# Interface substitutions in a minibinder against a bacterial dioxygenase-domain protein

The site poses a problem of mixed chemistry: a binder must cover proline- and glycine-rich loops with exposed backbone, while accommodating aromatic rings and side chains of both charges. The target is a bacterial intradiol ring-cleavage dioxygenases domain-containing protein, possibly represented here by a single domain, and the binder has 64 residues. All structures and binding outcomes described here are computed rather than measured.

Target sequence: MCDLTARQAEGPFYPVFDQVDKDNDLIHVRGKRDKAKGQVIYVLGQVLNEQCEPIEGALVEIWQAAESGRYNHPGDSNPAPLDPNFQYWGKDVSDKDGNYSFKTILPGNYPATEEWIRPSHIHYKVQRRGFFELITQLYFKGNPYNESDRILNSLSPQERKGVIVDLLPPLTGMEKDAQHCIFNITLRQVR

Starting binder: MMKEITFKELEEVMSKKTRRETKEMIEGVTHLKNGNYIVIFQIDGKAYLGEYTEEEYEELKRRT

Here is the predicted structure of the unmutated complex.
Amino acid sequence: MCDLTARQAEGPFYPVFDQVDKDNDLIHVRGKRDKAKGQVIYVLGQVLNEQCEPIEGALVEIWQAAESGRYNHPGDSNPAPLDPNFQYWGKDVSDKDGNYSFKTILPGNYPATEEWIRPSHIHYKVQRRGFFELITQLYFKGNPYNESDRILNSLSPQERKGVIVDLLPPLTGMEKDAQHCIFNITLRQVR
Amino acid sequence: MMKEITFKELEEVMSKKTRRETKEMIEGVTHLKNGNYIVIFQIDGKAYLGEYTEEEYEELKRRT
């Protein structure tokens, strides 16, 4: 049996504009020669049901701040400039073994308010016919802001373990200075 | 970055909006272990965050 991935708030920065380039490679923007600024990470994982069986055809969307902590959204009051080489929003579709992946950068810690800095995190929306939609956030082990984060700490200890991942050395075939992590997503089936 | 909004300020905003408009402002709610609620809003294209007591949150819900 697989534990359900905890639901978490969507937040105010889900993209509101048409974006042509929404593939699973967030560090290259069509028409730009340079890559996004930041630590390159590969996010790997499976989309699974509660019986730990792979779910094929799940739409996995991510959106996140750039290295600076700024979102590509007009409502973000963060004064940092946008990174023109960062895609900010991407999607992938799980394959027959439930696998999905993204190439992105580690987002900056997010100044939620002047008084509160949230840890580095990536927003997820996961959809598949026959399953409840999941909206959640992925966090990274070792971030100094994890321990005090009010949203992350609203989850039970077991739930938190399901959304905090290790950043690991690159696998064979990845850039030498990249990292990777594994984030499995367990969806609740609609009956 | 979000701006902070007190419940008093939120009441002023709600006084100028319909129930539907108030509901549409809410982007997310997190119930904290201390019993309070964090509510994230989008108001006139800007993101806001408020932390409210259970009583204040129930009043917000009555307006939606």

The binder meets the target mainly through its N-terminal loop and three strands. Each mutant is made from, and compared with, the best design so far, initially the starting binder.

## p.Gly45Gln

Predicted binding after p.Gly45Gln is on par with that of the starting design. Binder Gly45 lies in a loop that only grazes target Pro74 and Gly75, and glutamine does the same. The added amide finds no partner, and the substitution is not retained.

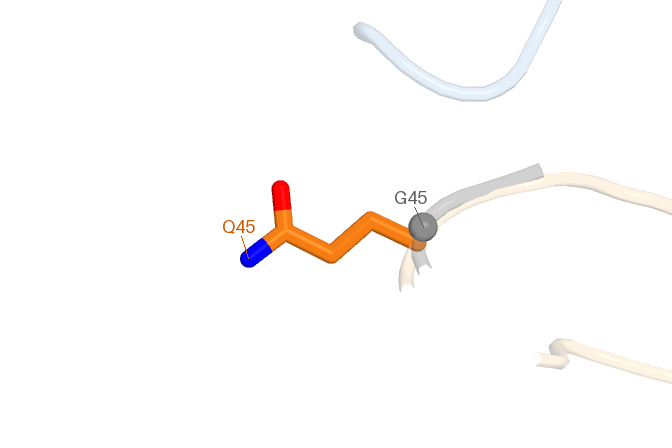
Close-up of p.Gly45Gln, with the old residue gray and the new one orange; target residues, otherwise blue, are too distant to be drawn. Dashes in these pictures mark polar contacts in a single prediction; the text goes by what most predictions agree on, which may be fewer bonds.

## p.Ala47Gly

For p.Ala47Gly, the computed verdict is neutral. In the binder's third strand, Ala47 rests against target Pro12 and Phe13 and shares a backbone hydrogen bond with target Gly75. Glycine keeps only marginal contact, so the contacts do not explain why it is tolerated. Alanine stays.

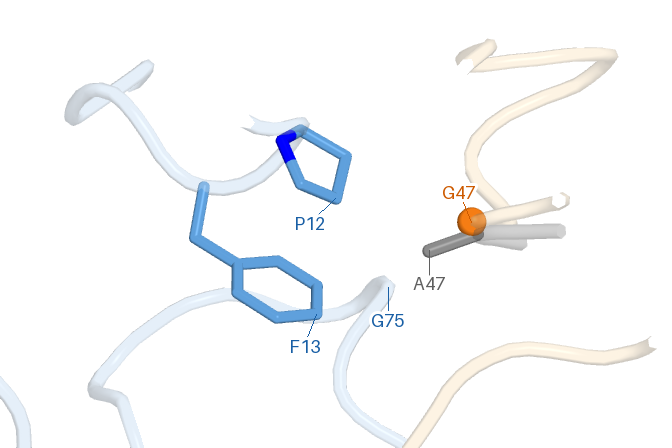
The p.Ala47Gly substitution with target Pro12, Phe13 and Gly75.

## p.Ile38Tyr

The mutant modeled here is p.Ile38Tyr, and it appears to impair binding. Binder Ile38, in the second strand, lies against target Trp116 and Arg150. The mutant cannot be placed reliably on the target, so its contacts are unknown, although the phenol ring may be too bulky for this space. Isoleucine is kept.

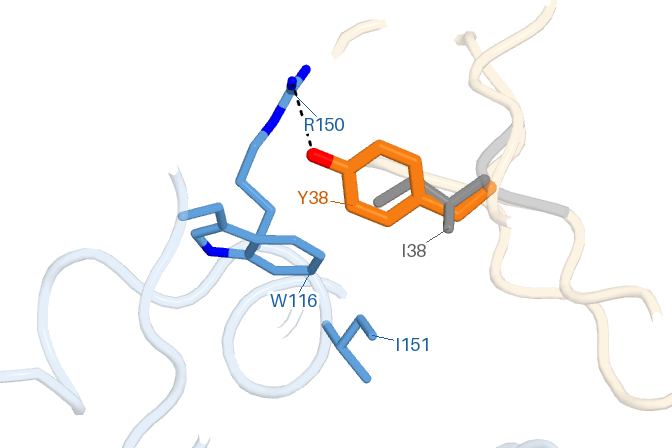
The p.Ile38Tyr substitution with target Trp116, Arg150 and Ile151.

## p.Lys46Phe

Binding under p.Lys46Phe is predicted to be preserved. Binder Lys46, in the third strand, skims target Pro74, Gly75 and Ser77, whereas phenylalanine skims only Gly75. The ring apparently finds little surface to cover, and it is not adopted.

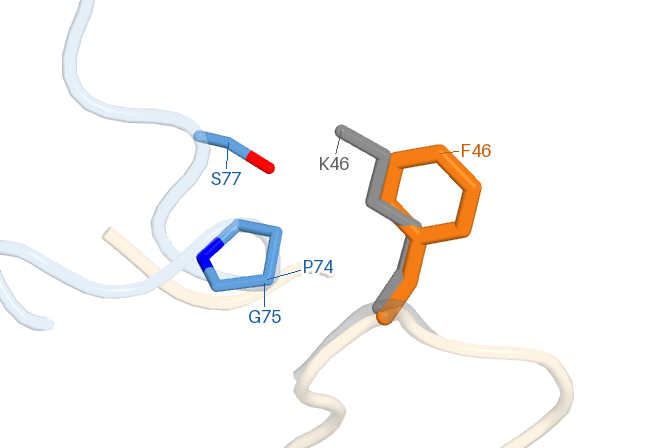
The p.Lys46Phe substitution beside target Pro74, Gly75 and Ser77.

## p.Met1Tyr

Modeled binding after p.Met1Tyr is about equal to that of the best design so far. Both N-terminal residues form backbone hydrogen bonds to target Asp76 and Tyr110. Tyrosine gives up a backbone bond with target Ser77 and contact with Asn78 and Pro111, but reaches target Thr113 and hydrogen-bonds to Glu114. These changes plausibly cancel, and methionine remains.

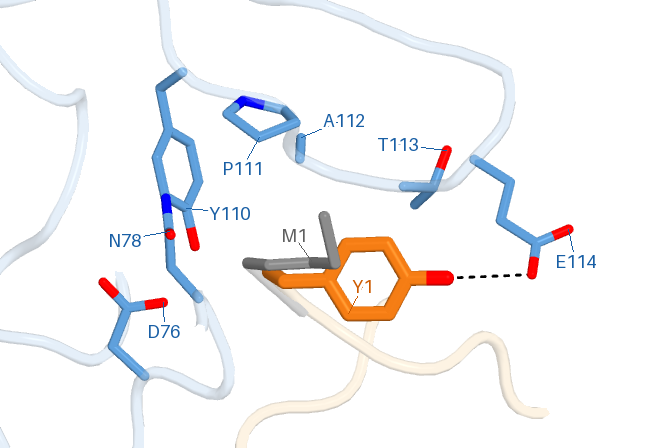
The p.Met1Tyr substitution with target Asp76, Asn78 and Tyr110 through Glu114.

## p.Ile40Glu

For p.Ile40Glu, the predicted verdict is a large gain. Binder Ile40, in the second strand, contacts target Gly11 and Pro12, while glutamate keeps only Pro12. Elsewhere, binder Glu27 acquires a backbone hydrogen bond with target Gly11, and binder Met1 reaches target Thr113.

Removing the branched side chain may let this target loop pair with the binder's first strand. Glutamate itself forms no salt bridge or hydrogen bond, so its own contacts do not account for the size of the effect. Glu40 is carried forward.

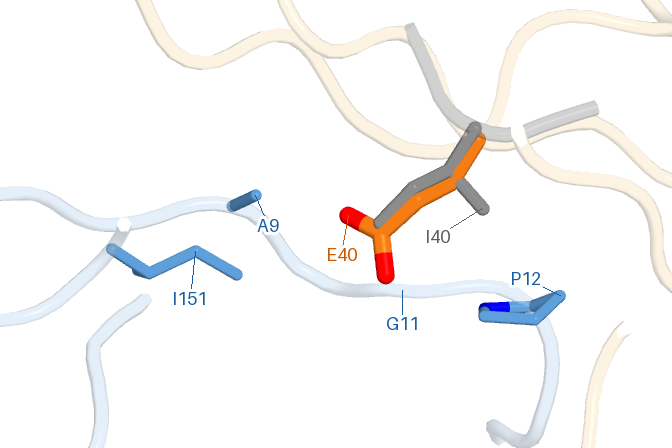
The p.Ile40Glu substitution with target Ala9, Gly11, Pro12 and Ile151.

## p.Gly28Val

Modeled on the Glu40 design, p.Gly28Val appears to impair binding severely. Binder Gly28, in the first strand, lightly contacts target Ala9 and Gly11, and the valine mutant has no dependable bound arrangement. Glycine may permit a close backbone approach that a branched side chain blocks, and it is retained.

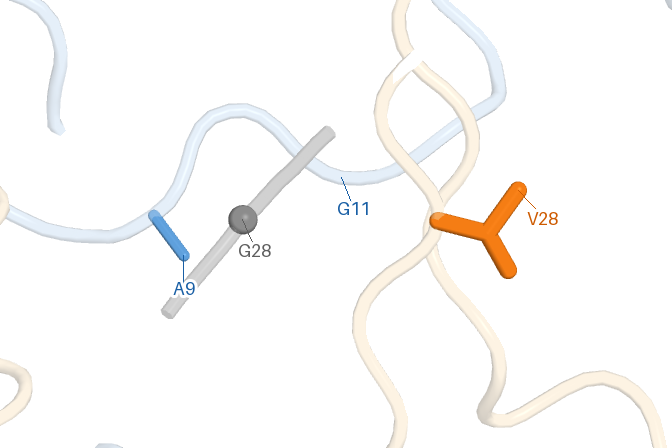
The p.Gly28Val mutant laid onto the earlier design's pose, with target Ala9 and Gly11.

## p.Met2Val and p.Leu32Gln

Predicted binding under p.Met2Val with p.Leu32Gln is greatly impaired. In the binder's N-terminal loop, Met2 lies against target Pro12 and Ala112. Valine keeps the backbone hydrogen bond to Ala112 but shifts its packing to target Phe13, and binder Met1 loses target Thr113. In the first strand, Gln32 contacts target Arg150 as leucine does. Either the shorter valine or the more polar glutamine could be responsible, and neither is kept.

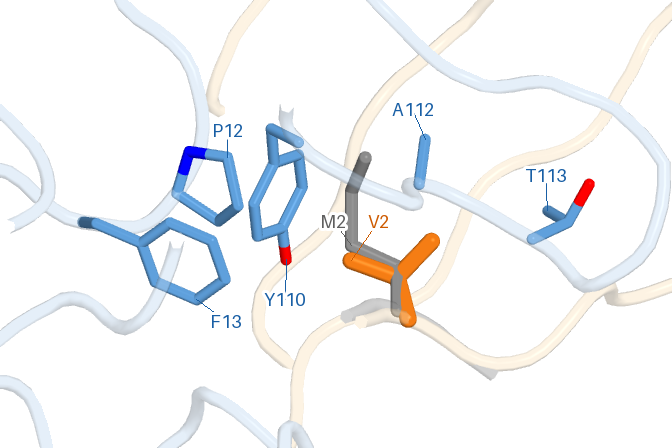
The p.Met2Val substitution with target Pro12, Phe13, Tyr110, Ala112 and Thr113.

## p.Glu27Asn

Computed binding after p.Glu27Asn is on par with that of the best design so far. Binder Glu27, in the first strand, places a negative charge near target Glu10. Asparagine removes it, keeps the backbone bond to target Gly11, and rests against Gly11 as well as Pro12, while binder Met1 loses target Thr113. Neutralizing the charge seems insufficient here, and the substitution is not adopted.

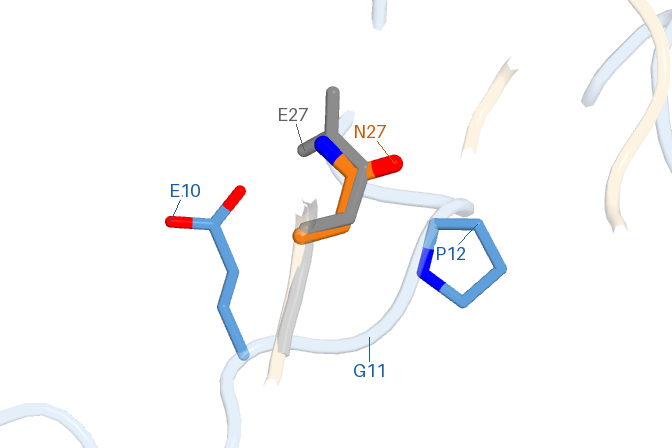
The p.Glu27Asn substitution with target Glu10, Gly11 and Pro12.

## p.Glu27Lys

The computed verdict on p.Glu27Lys is a gain. Lysine removes the like-charge pairing with target Glu10, preserves the backbone bond to Gly11, and lies against Gly11 and Pro12. Binder Gln42 also gains a hydrogen bond to target His73.

Asparagine makes the same local contacts without benefit, which suggests that a positive charge near target Glu10 helps, although no salt bridge appears. Lys27 joins Glu40 in the best design so far.

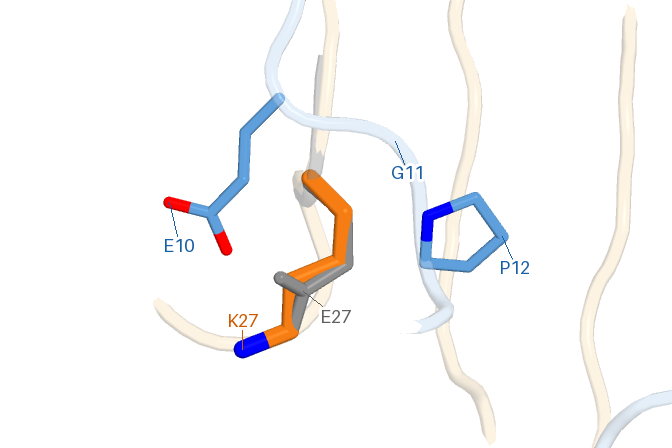
The p.Glu27Lys substitution with target Glu10, Gly11 and Pro12.

## p.Lys27Leu and p.Lys46His

This mutant combines p.Lys27Leu with p.Lys46His, and in the model it appears to weaken binding. Leucine keeps the backbone bond to target Gly11 but lies against Pro12 alone, and binder Gln42 loses its bond to target His73. Binder His46 remains peripheral, like the lysine it replaces, while Met1 gains a backbone hydrogen bond to target Ser77. Loss of charge at position 27 is a plausible cause, though not isolated. Both lysines stay.

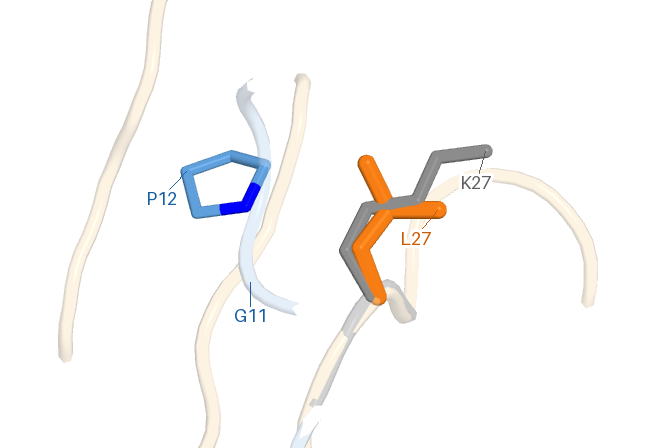
The p.Lys27Leu substitution beside target Gly11 and Pro12.

## p.Lys27Glu and p.Lys33Pro

Binding under p.Lys27Glu with p.Lys33Pro is expected to be impaired. Glutamate restores the negative charge near target Glu10, and binder Gln42 again loses its bond to target His73. In the loop after the first strand, proline removes the positive charge of binder Lys33 near target Arg160, but loosens contact with target Ser154. Since Glu27 alone ranks below Lys27, the reversal probably contributes, while the effect of proline is unresolved. Neither is retained.

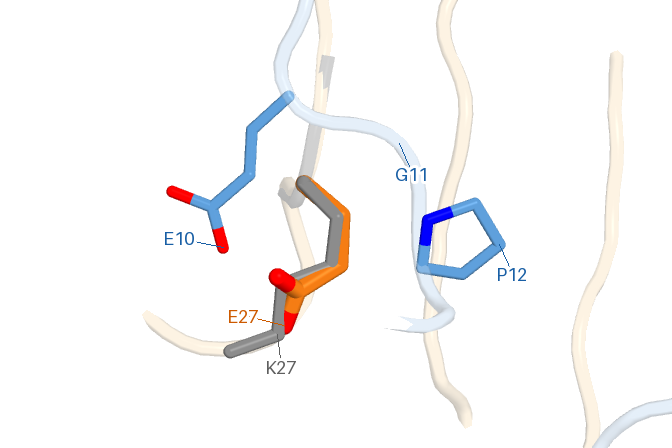
The p.Lys27Glu substitution with target Glu10, Gly11 and Pro12.

## p.Leu32Asn and p.Glu40Met

Predicted binding after p.Leu32Asn with p.Glu40Met is far worse than that of the best design so far. Asparagine scarcely reaches target Arg150, against which leucine rests. Methionine contacts target Gly11 as well as Pro12, resembling the original isoleucine, and binder Ile38 loses target Trp116. Both reduced packing and a return to nonpolar character at position 40 may matter. The pair is discarded.

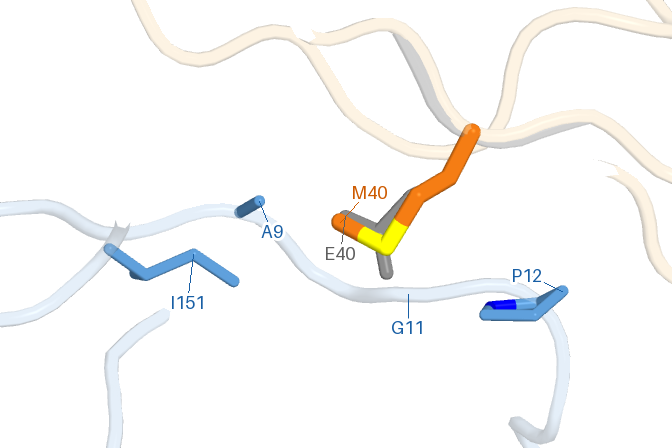
The p.Glu40Met substitution with target Ala9, Gly11, Pro12 and Ile151.

## p.Ile38Leu and p.Gln42Leu

For p.Ile38Leu with p.Gln42Leu, both in the second strand, the modeled verdict is a gain. Binder Leu38 keeps target Trp116 and exchanges Arg150 for the aliphatic Ile151. Binder Leu42 gives up glutamine's hydrogen bonds to the target Pro12 backbone and His73, and instead lies against that histidine.

Binder Gly45 gains a backbone bond with target Gly75, and binder Lys33 reaches target Asn153, although binder Lys27 loses packing against target Gly11. Better nonpolar fit may outweigh the lost hydrogen bonds, but neither leucine can be credited alone. Both are carried forward.

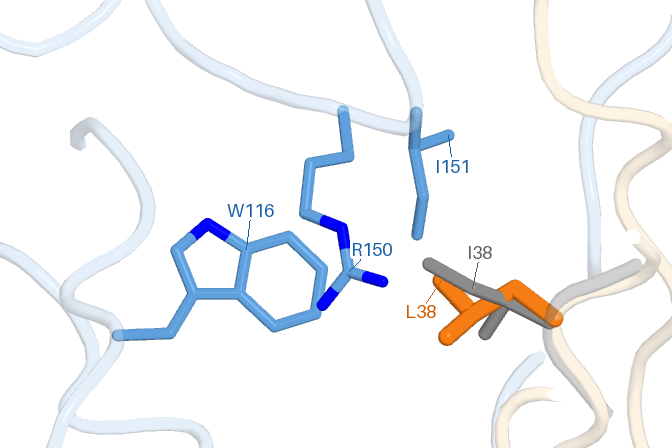
The p.Ile38Leu substitution with target Trp116, Arg150 and Ile151.

## p.Thr30Leu and p.Leu49Val

Modeled together, p.Thr30Leu and p.Leu49Val appear to impair binding greatly. In the first strand, binder Thr30 contacts target Ile151, and leucine extends to Arg150 and Ser154 too, while binder Leu38 loses Ile151. In the third strand, shortening Leu49 to valine forfeits target Trp116 and most contact with Thr113. Binder Lys33 also loses target Asn153, though Lys27 regains packing against target Gly11. Crowding at position 30, a gap at position 49, or both could explain the result. Neither substitution is kept.

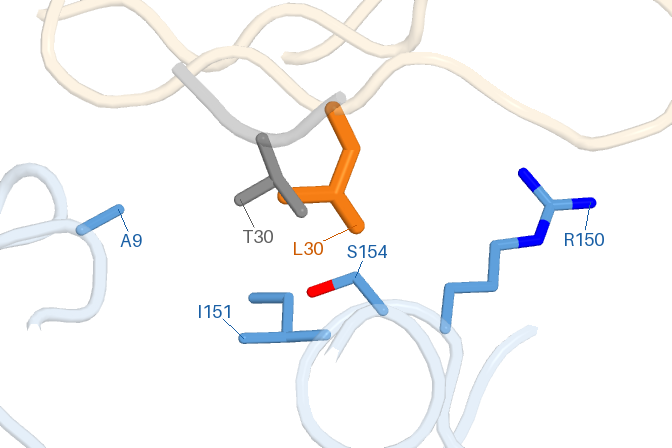
The p.Thr30Leu substitution with target Ala9, Arg150, Ile151 and Ser154.

## p.Lys27Gln and p.Leu42Glu

Computed binding under p.Lys27Gln with p.Leu42Glu is impaired. Glutamine reproduces lysine's contacts with target Gly11 and Pro12 but lacks its charge. Glutamate loses target His73 and only brushes Pro12, and the backbone bond between binder Gly45 and target Gly75 disappears. Either substitution may contribute, and both are rejected.

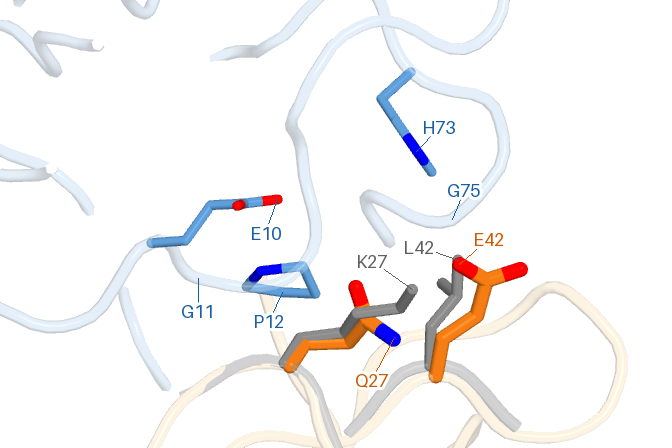
The p.Lys27Gln and p.Leu42Glu substitutions with target Glu10, Gly11, Pro12, His73 and Gly75.

## The design with p.Glu27Lys, p.Ile38Leu, p.Ile40Glu and p.Gln42Leu

The best design overall carries these four substitutions. It is predicted to bind far better than the starting binder, and its interface is modeled with confidence.

Final binder: MMKEITFKELEEVMSKKTRRETKEMIKGVTHLKNGNYLVEFLIDGKAYLGEYTEEEYEELKRRT

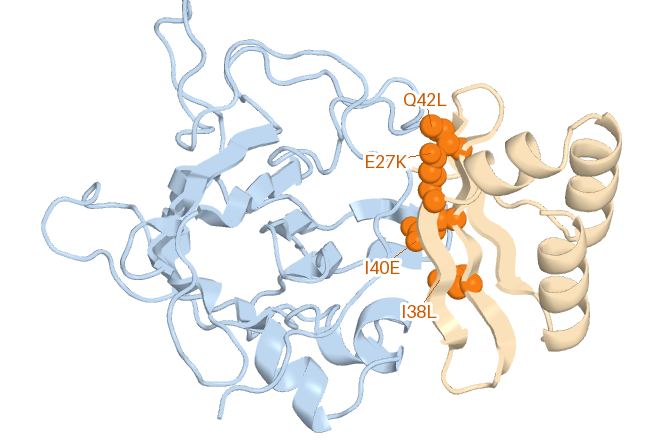
The final complex, with the target pale blue, the binder pale orange and side chains that differ from the start as orange spheres.

The predictions favor a binder that meets the target's exposed backbone with its own. Binder Met1, Met2 and Lys27 pair with target Ser77, Ala112 and Gly11, respectively, and binder Gly45 and Ala47 pair with target Gly75. Along target Glu10 to Pro12, the preferred binder residues are a positive lysine at 27, glycine at 28 and glutamate rather than isoleucine at 40.

Aliphatic side chains carry much of the remainder. Binder Leu38 and Leu49 cover target Trp116, Leu42 meets target His73, and Leu32 lies against target Arg150, which also forms a salt bridge with binder Glu51. Binder positions 1, 45, 46 and 47 tolerate the single substitutions tested, without benefit.

The predictions disfavor valine at 28, tyrosine at 38 and an acid in place of lysine at 27. On the weaker evidence of paired substitutions, they also argue against shortening the side chains at 2 and 49, enlarging the one at 30, and placing polar residues at 32 or 42.